Minibinder variants against a Sphingomonas peptidase C39-like protein

The target is a peptidase C39-like domain-containing protein from Sphingomonas sp. NBWT7, possibly one domain of it: MVNALRLVIHPFRPLRRTELTALFNRGLTSLSQSRRLQRSLIDGITQRVWQRLCDDMVFEAAVITGLEIFASPVFETANKPTDRDAMRAIRHNLRNGWPVLIALMDSYNHTTVVSSYSRTRINLFDSSEHCWVWVRSISFDPARIGDPHFVPAASVVALLAY

The starting binder has 64 residues: MTKEELIAELEKLFPQIVDEIKKLQKAAEDDDDDDVVVSVEQGWELVQLKYQFIQALKKLIALQ

Predicted structure:
Amino acid sequence: MVNALRLVIHPFRPLRRTELTALFNRGLTSLSQSRRLQRSLIDGITQRVWQRLCDDMVFEAAVITGLEIFASPVFETANKPTDRDAMRAIRHNLRNGWPVLIALMDSYNHTTVVSSYSRTRINLFDSSEHCWVWVRSISFDPARIGDPHFVPAASVVALLAY
Amino acid sequence: MTKEELIAELEKLFPQIVDEIKKLQKAAEDDDDDDVVVSVEQGWELVQLKYQFIQALKKLIALQ
Repeated sequence: MVNALRLVIHPFRPLRRTELTALFNRGLTSLSQSRRLQRSLIDGITQRVWQRLCDDMVFEAAVITGLEIFASPVFETANKPTDRDAMRAIRHNLRNGWPVLIALMDSYNHTTVVSSYSRTRINLFDSSEHCWVWVRSISFDPARIGDPHFVPAASVVALLAY
Repeated sequence: MTKEELIAELEKLFPQIVDEIKKLQKAAEDDDDDDVVVSVEQGWELVQLKYQFIQALKKLIALQ
């Protein structure tokens, strides 16, 4: 989440180290208030906890910067996009300068930030310094849970600032 | 700023926004090549132009 906020805010100005620390601490406070901090560190974060964390951190970033910042779900709750349509929507947001959050389920089981793409790959801005996944190894279809990389459509969130 | 200055700013920014959108659309067409990487950073100029346009527009509305 902090890395996504860095990307969306950067065209206006870089965040200072103290501001990055404040955002990180806000994230910890949000998890602590939900009484989920220890469980989140052990078991990962549920989608409901993730949504609240995103909302809390987006609000704090807007206060710090004076920008209007939004976490915009790319797909409506009832929408079940095809893999092609889902990938096209992600690429569209990236072309507009809007980083995209996704959950990579199965072997990773965590949320991350898509920062760039090629025809065959999406690149991740992760604390692990690198990561990419093959586009053809990604599925947005819940019937394919257990394939290399399942991405729930509901996890796909673009960050916008203006 | 005066109303006239804000209108001039909007008139300057609008074609720059249109040109940047066209540039990004052309880059997306060229990105069907396997080796071409499209990064969120390529959209940052458009983000900055849109922000400046919105700020000028908000100020103009506040004067009326």

The target site combines a largely nonpolar patch (L7, H10, P11, F12, G97, W98, P99, Y162), a strand carrying S115 to Y117, and the charged residues E68, R91, R95 and R119. The binder meets it with two helices and an acidic connecting loop. All structures and outcomes here are computed, so experiments could tell a different story. Each variant changes the incumbent, the best binder so far, and is compared with it.

1. D31E/W44Y is predicted to be tolerated, with no real gain. Binder D31 only grazes the target, whereas the longer E31 forms a salt bridge with target R95 and a hydrogen bond to Y117. Binder Y44 keeps the tryptophan's contacts with target H10 and P11, trading packing against L7 for a hydrogen bond to its backbone. The starting design remains the incumbent.

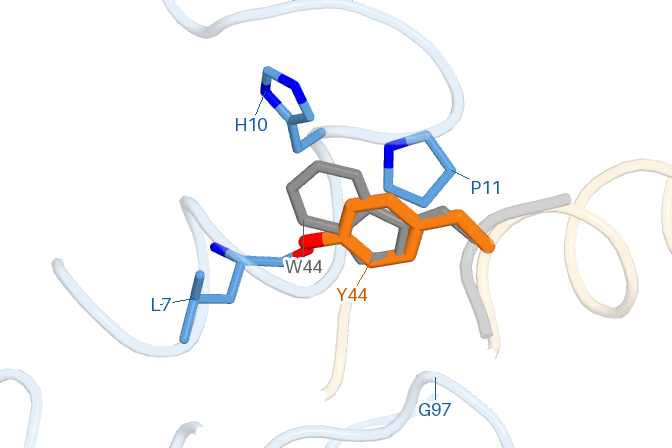
W44Y beside target L7, H10, P11 and G97, with the old side chain gray, the new one orange and target residues blue. In every panel, a dashed line is a polar contact in that particular model; the text counts only contacts that most of the models share.

2. D31E/V40T/Y51N comes out behind in the prediction and cannot be placed reliably. In the incumbent, V40 nestles among target L7, G97, W98, P99 and S115, while Y51 rests against target F12 and Y162. A polar threonine and a small asparagine plausibly suit these surfaces less well.

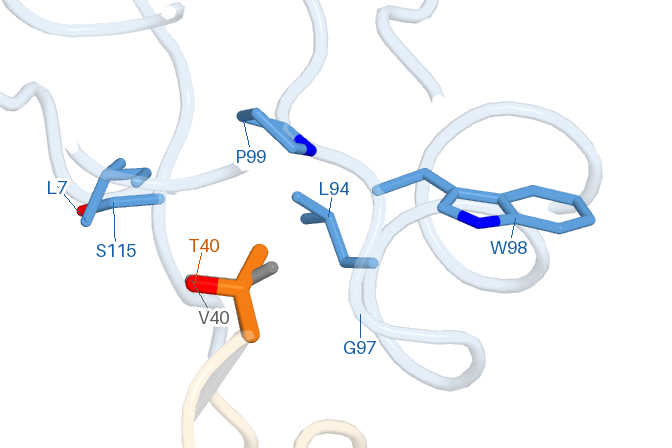
V40T among target L7, L94, G97, W98, P99 and S115.

3. With D34G/Q48H/I54N, computed binding goes down and the binder's position becomes uncertain. The original side chains contact target T120, P11 and Y162, respectively, with Q48 also hydrogen bonding to the P11 backbone. Disturbing any of these could be responsible.

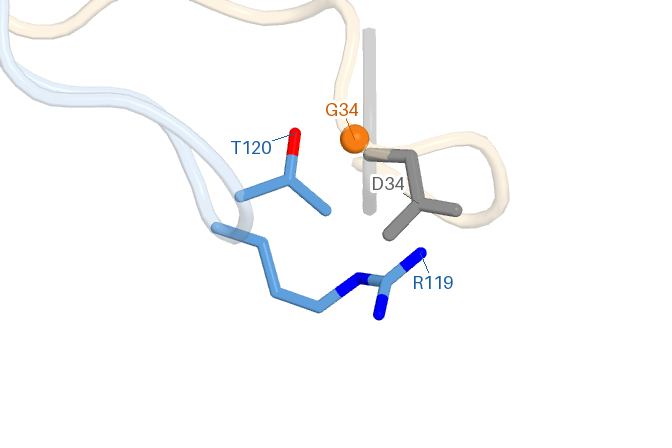
D34G near target R119 and T120.

4. W44Y/Y51H leaves predicted binding about level and is not kept. Binder Y44 again hydrogen bonds to the backbone of target L7. Binder H51 preserves ring contacts with target F12 and Y162 and adds a hydrogen bond to the Y162 backbone. Smaller rings appear to fit both places.

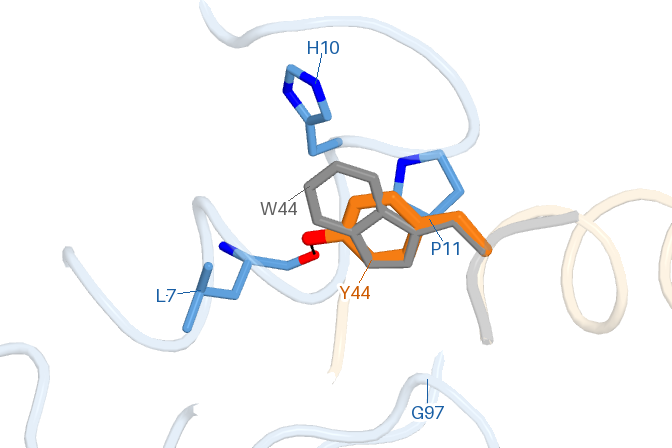
W44Y next to target L7, H10, P11 and G97.

5. L24F/D34S/V38L is predicted to bind worse, with no dependable placement. Binder L24 lies at the fringe near target R95, D34 touches target T120, and V38 pairs backbone to backbone with target Y117. Leucine may favor that strand-like pairing less than β-branched valine does, but its effect is not isolated.

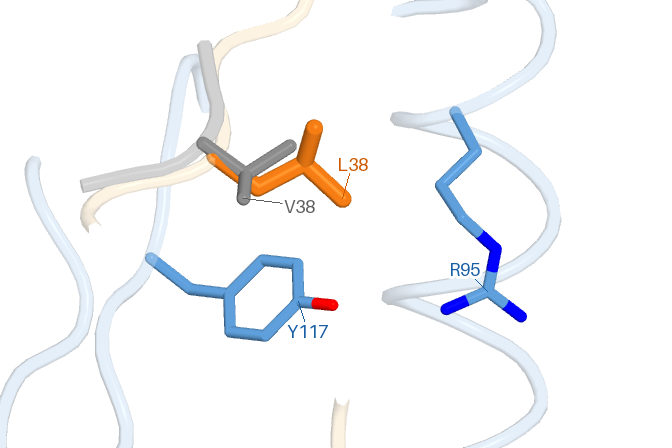
V38L beside target R95 and Y117.

6. A28K/W44Y/Y51H is predicted to be advantageous and becomes the incumbent. Binder Y44 and H51 behave as in variant 4, so A28K makes the difference in this background. Like alanine, K28 lies against target R95, but it brings like charges together, and its own contacts do not explain the gain. Nearby, binder D31 now forms a salt bridge with target R95, and binder D34 with target R119.

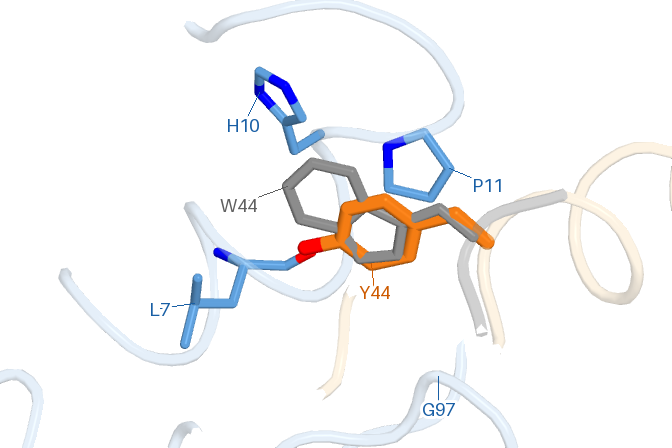
W44Y with target L7, H10, P11 and G97.

7. For D32Q/G43Q/V47A, the predicted effect is strongly negative, and no convincing complex emerges. Binder D32 only brushes target R119. Glutamine at 43 may crowd target R95 to G97, where glycine takes almost no room, and alanine at 47 would cover less of target P11 and F12.

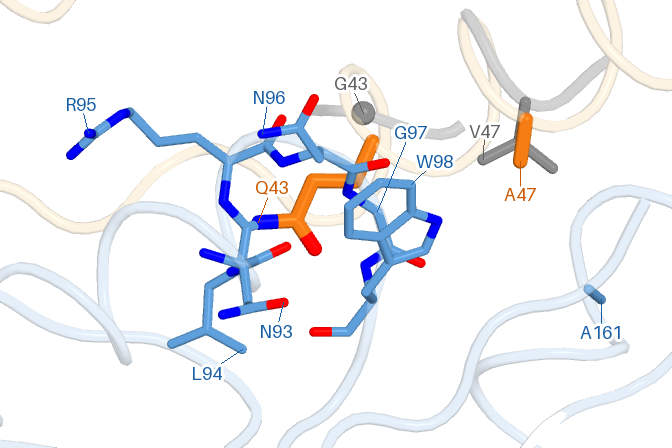
V47A and G43Q laid onto the earlier design's pose, near target R95, N96, G97 and W98.

8. D33I/Y44L is predicted to be severely damaging, leaving the binding arrangement unresolved. Binder D33 has little contact to lose. Leucine at 44 lacks both the ring that lies against target H10 and P11 and the hydroxyl that reaches L7, making it the likelier cause.

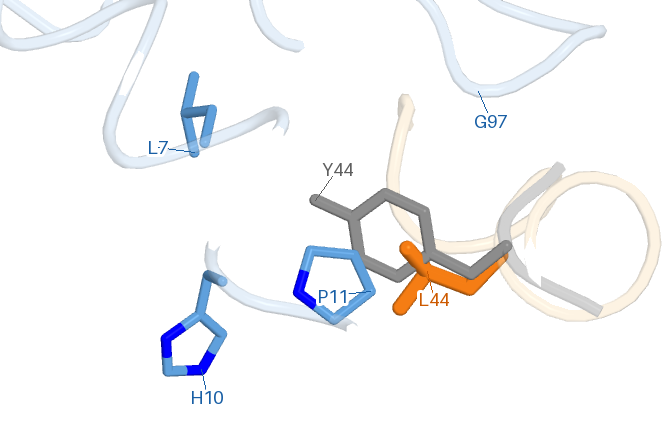
Y44L beside target L7, H10, P11 and G97.

9. Computed binding goes down with D31W/D34Q/K50L. Binder W31 leans on target R95 but loses the salt bridge and the hydrogen bond to Y117. Binder Q34 gives up the bridge to target R119, and L50 makes no lasting contact. Binder D35 gains a hydrogen bond to the R119 backbone, while H51 loses packing against target Y162. The cost plausibly reflects removing acids that face arginines.

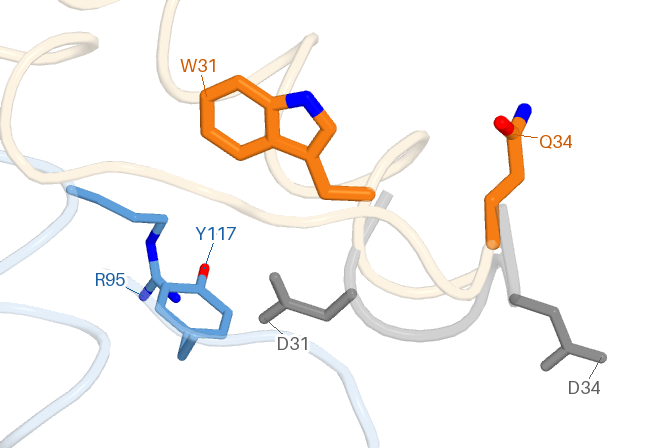
D31W and D34Q near target R95 and Y117, with the old binder laid onto the new pose.

10. D31E/Q42H/Q48R comes out ahead in the prediction and is carried forward. With its extra methylene, binder E31 bridges target R91 as well as R95 and retains the hydrogen bond to Y117. Binder H42 stays peripheral, and R48 loses the glutamine's hydrogen bond to target P11. E31 is the likeliest contributor, although it brings no net gain in variant 1, where R91 is not engaged.

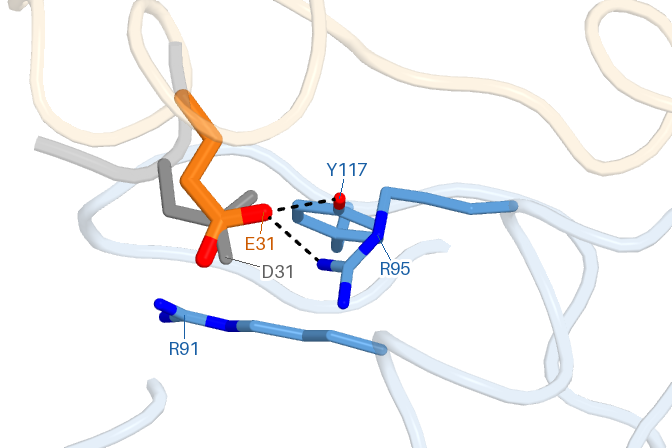
D31E with target R91, R95 and Y117.

11. E31G/Y44R is predicted to bind much worse and finds no trustworthy position. Glycine removes the carboxylate serving target R91, R95 and Y117, while arginine puts a flexible, charged chain where a ring meets target H10 and P11. Either loss could matter.

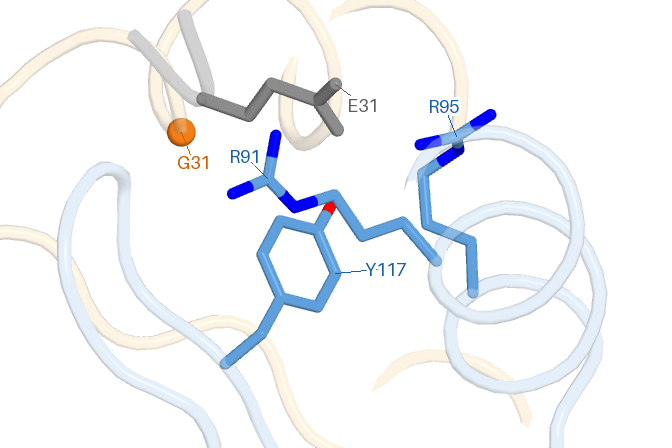
E31G near target R91, R95 and Y117.

12. V40N/Y44N/R48K falls far behind in the prediction, with an ill-defined complex. The asparagines replace binder side chains that cover target L94, W98, P99, H10 and P11. Putting small amides on this mostly nonpolar surface probably costs more than the conservative change at 48.

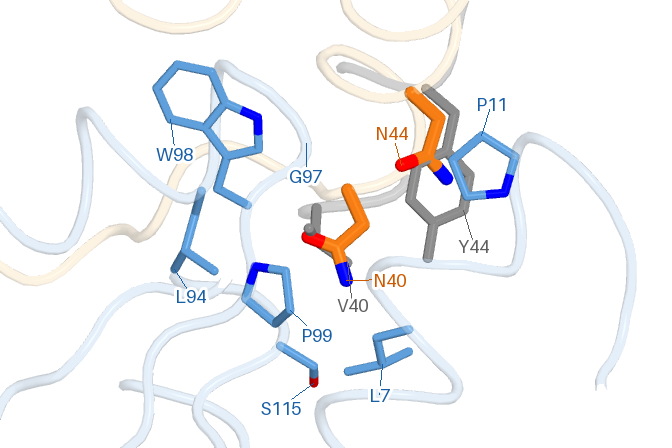
V40N and Y44N laid onto the earlier design's pose, among target L7, P11, L94, W98 and P99.

13. The predicted effect of D33Q/V40I/K58N is neutral, and the incumbent stays. Binder I40 keeps the backbone hydrogen bond to target S115, gaining contact with L7 while losing W98 and P99. Binder Q33 remains disengaged, and N58 drops the salt bridge to target E68. That bridge may be dispensable, or offset by new contacts from binder D32 and S39 to target R119 and S116.

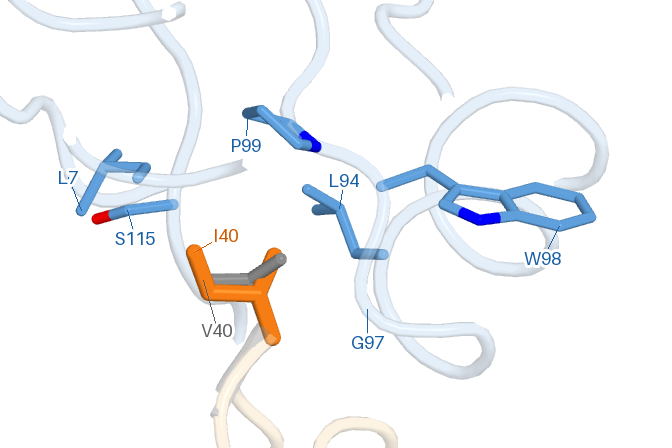
V40I among target L7, L94, G97, W98, P99 and S115.

14. With K28M/V37L/G43Y, computed binding drops sharply. Binder M28 removes the like-charge pairing at target R95, L37 settles against target S116, and Y43 presses on target R95 and N96. However, binder E31 loses target R91, and binder V40 loses target W98. The bulky tyrosine may be wedging the surfaces apart.

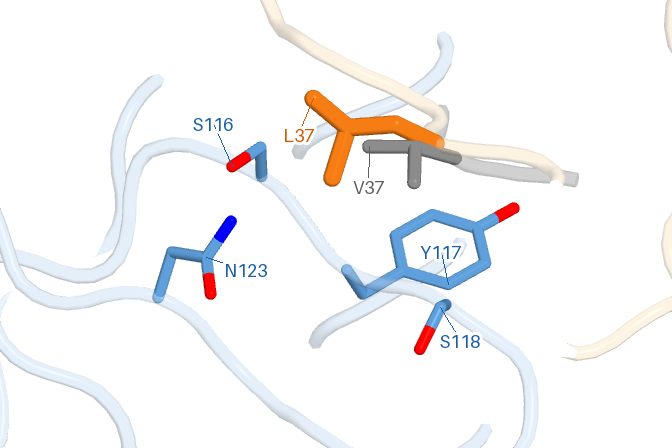
V37L beside target S116, Y117, S118 and N123.

15. E31D/S39N/Y44W is predicted to be damaging. Binder D31 holds target R95 and Y117 but no longer reaches R91. Binder W44 contacts target L7 and G97 at the expense of the hydrogen bond, and N39 rests on target S116. The result fits a preference for glutamate at 31 without proving it.

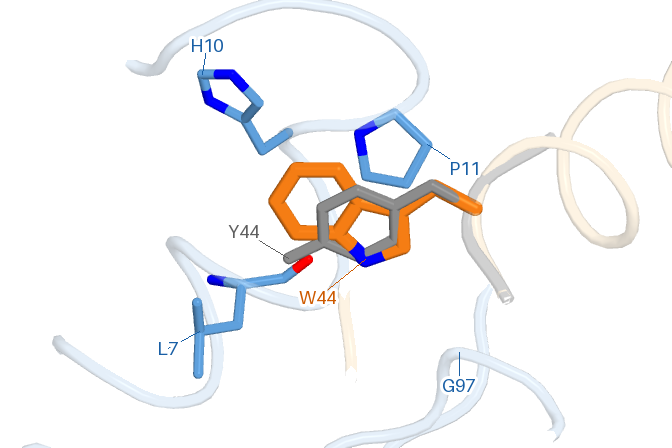
Y44W beside target L7, H10, P11 and G97.

16. D32N/D34E is predicted to bind better and takes over as incumbent. Binder N32 hydrogen bonds to target R91, which the aspartate only skims, while E34 loses the salt bridge to target R119. Engaging R91 may be worth more than holding R119, though the changes are not tested separately.

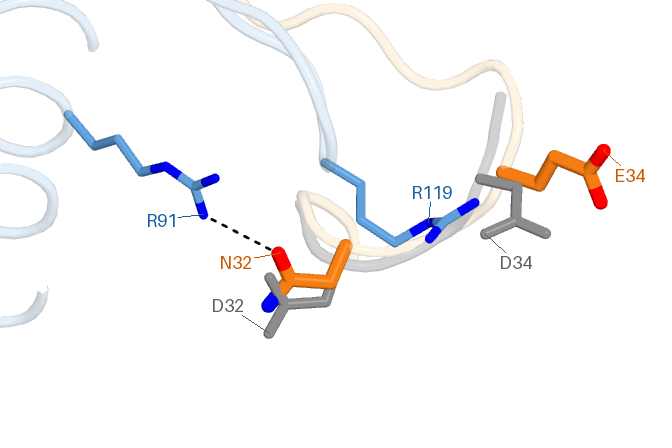
D32N and D34E near target R91 and R119.

17. L24I/V40Y/K50E has a large negative predicted effect and yields no reliable arrangement. Binder L24 and K50 make only glancing contact with target R95 and W98. Tyrosine is probably too large for the target pocket around L94, W98 and P99 that holds binder V40.

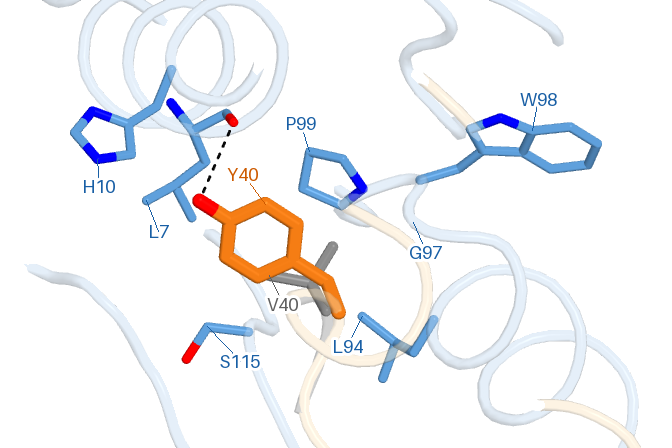
V40Y among target L7, L94, G97, W98, P99 and S115.

18. V38Y/I54V comes out far behind in the prediction. Binder Y38 retains the backbone pairing and side-chain contact with target Y117, but the shorter V54 loses target Y162. Binder L24 and V47 gain contacts with target R95 and G97. These modest shifts do not readily explain so large a drop.

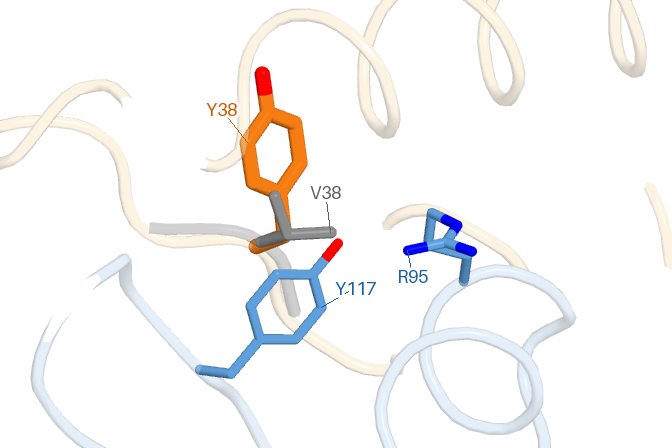
V38Y beside target R95 and Y117.

19. E31A/G43A/K50D is predicted to bind far worse, and its placement is uncertain. Alanine at 31 cannot bridge target R91 and R95, a methyl at 43 may crowd target N96 and G97, and D50 reverses a charge near target W98. Their shares cannot be separated.

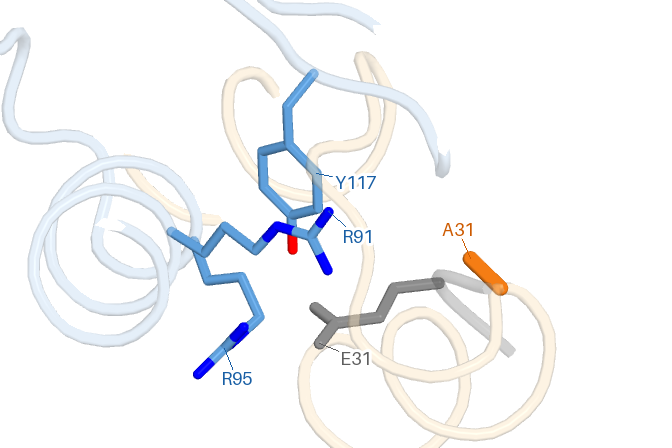
E31A laid onto the earlier design's pose, near target R91, R95 and Y117.

The best design is variant 16, carrying A28K/D31E/D32N/D34E/Q42H/W44Y/Q48R/Y51H. It is predicted to bind far better than the start, with a confidently modelled interface: MTKEELIAELEKLFPQIVDEIKKLQKAKEDENDEDVVVSVEHGYELVRLKHQFIQALKKLIALQ

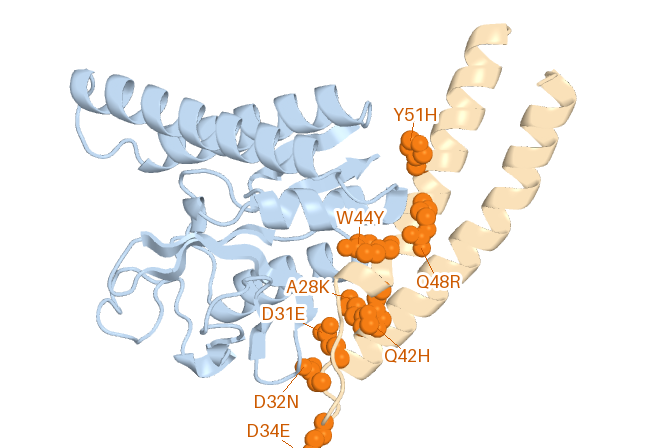
The final complex, with the target pale blue, the binder pale orange and side chains that differ from the start as orange spheres.

For this target, the predictions favor a compact, β-branched hydrophobic residue at binder 40 and backbone pairing from binder 38 and 40 to target Y117 and S115. They favor an aromatic at 44 against target H10 and P11, valine at 47 and a ring at 51 against target F12, and isoleucine at 54 against target Y162. On the charged side, they favor glutamate at 31 spanning target R91 and R95, supported by asparagine at 32, and lysine at 28 despite its charge. In the final model, binder R48 hydrogen bonds to the target P11 backbone, and binder K58 pairs with target E68, apparently a less essential contact.

The predictions disfavor polar or bulky residues at 40, nonaromatic residues at 44, loss of the acid at 31, and replacement of binder V38 or G43. Each of these appears only alongside other changes, so they are patterns rather than isolated effects.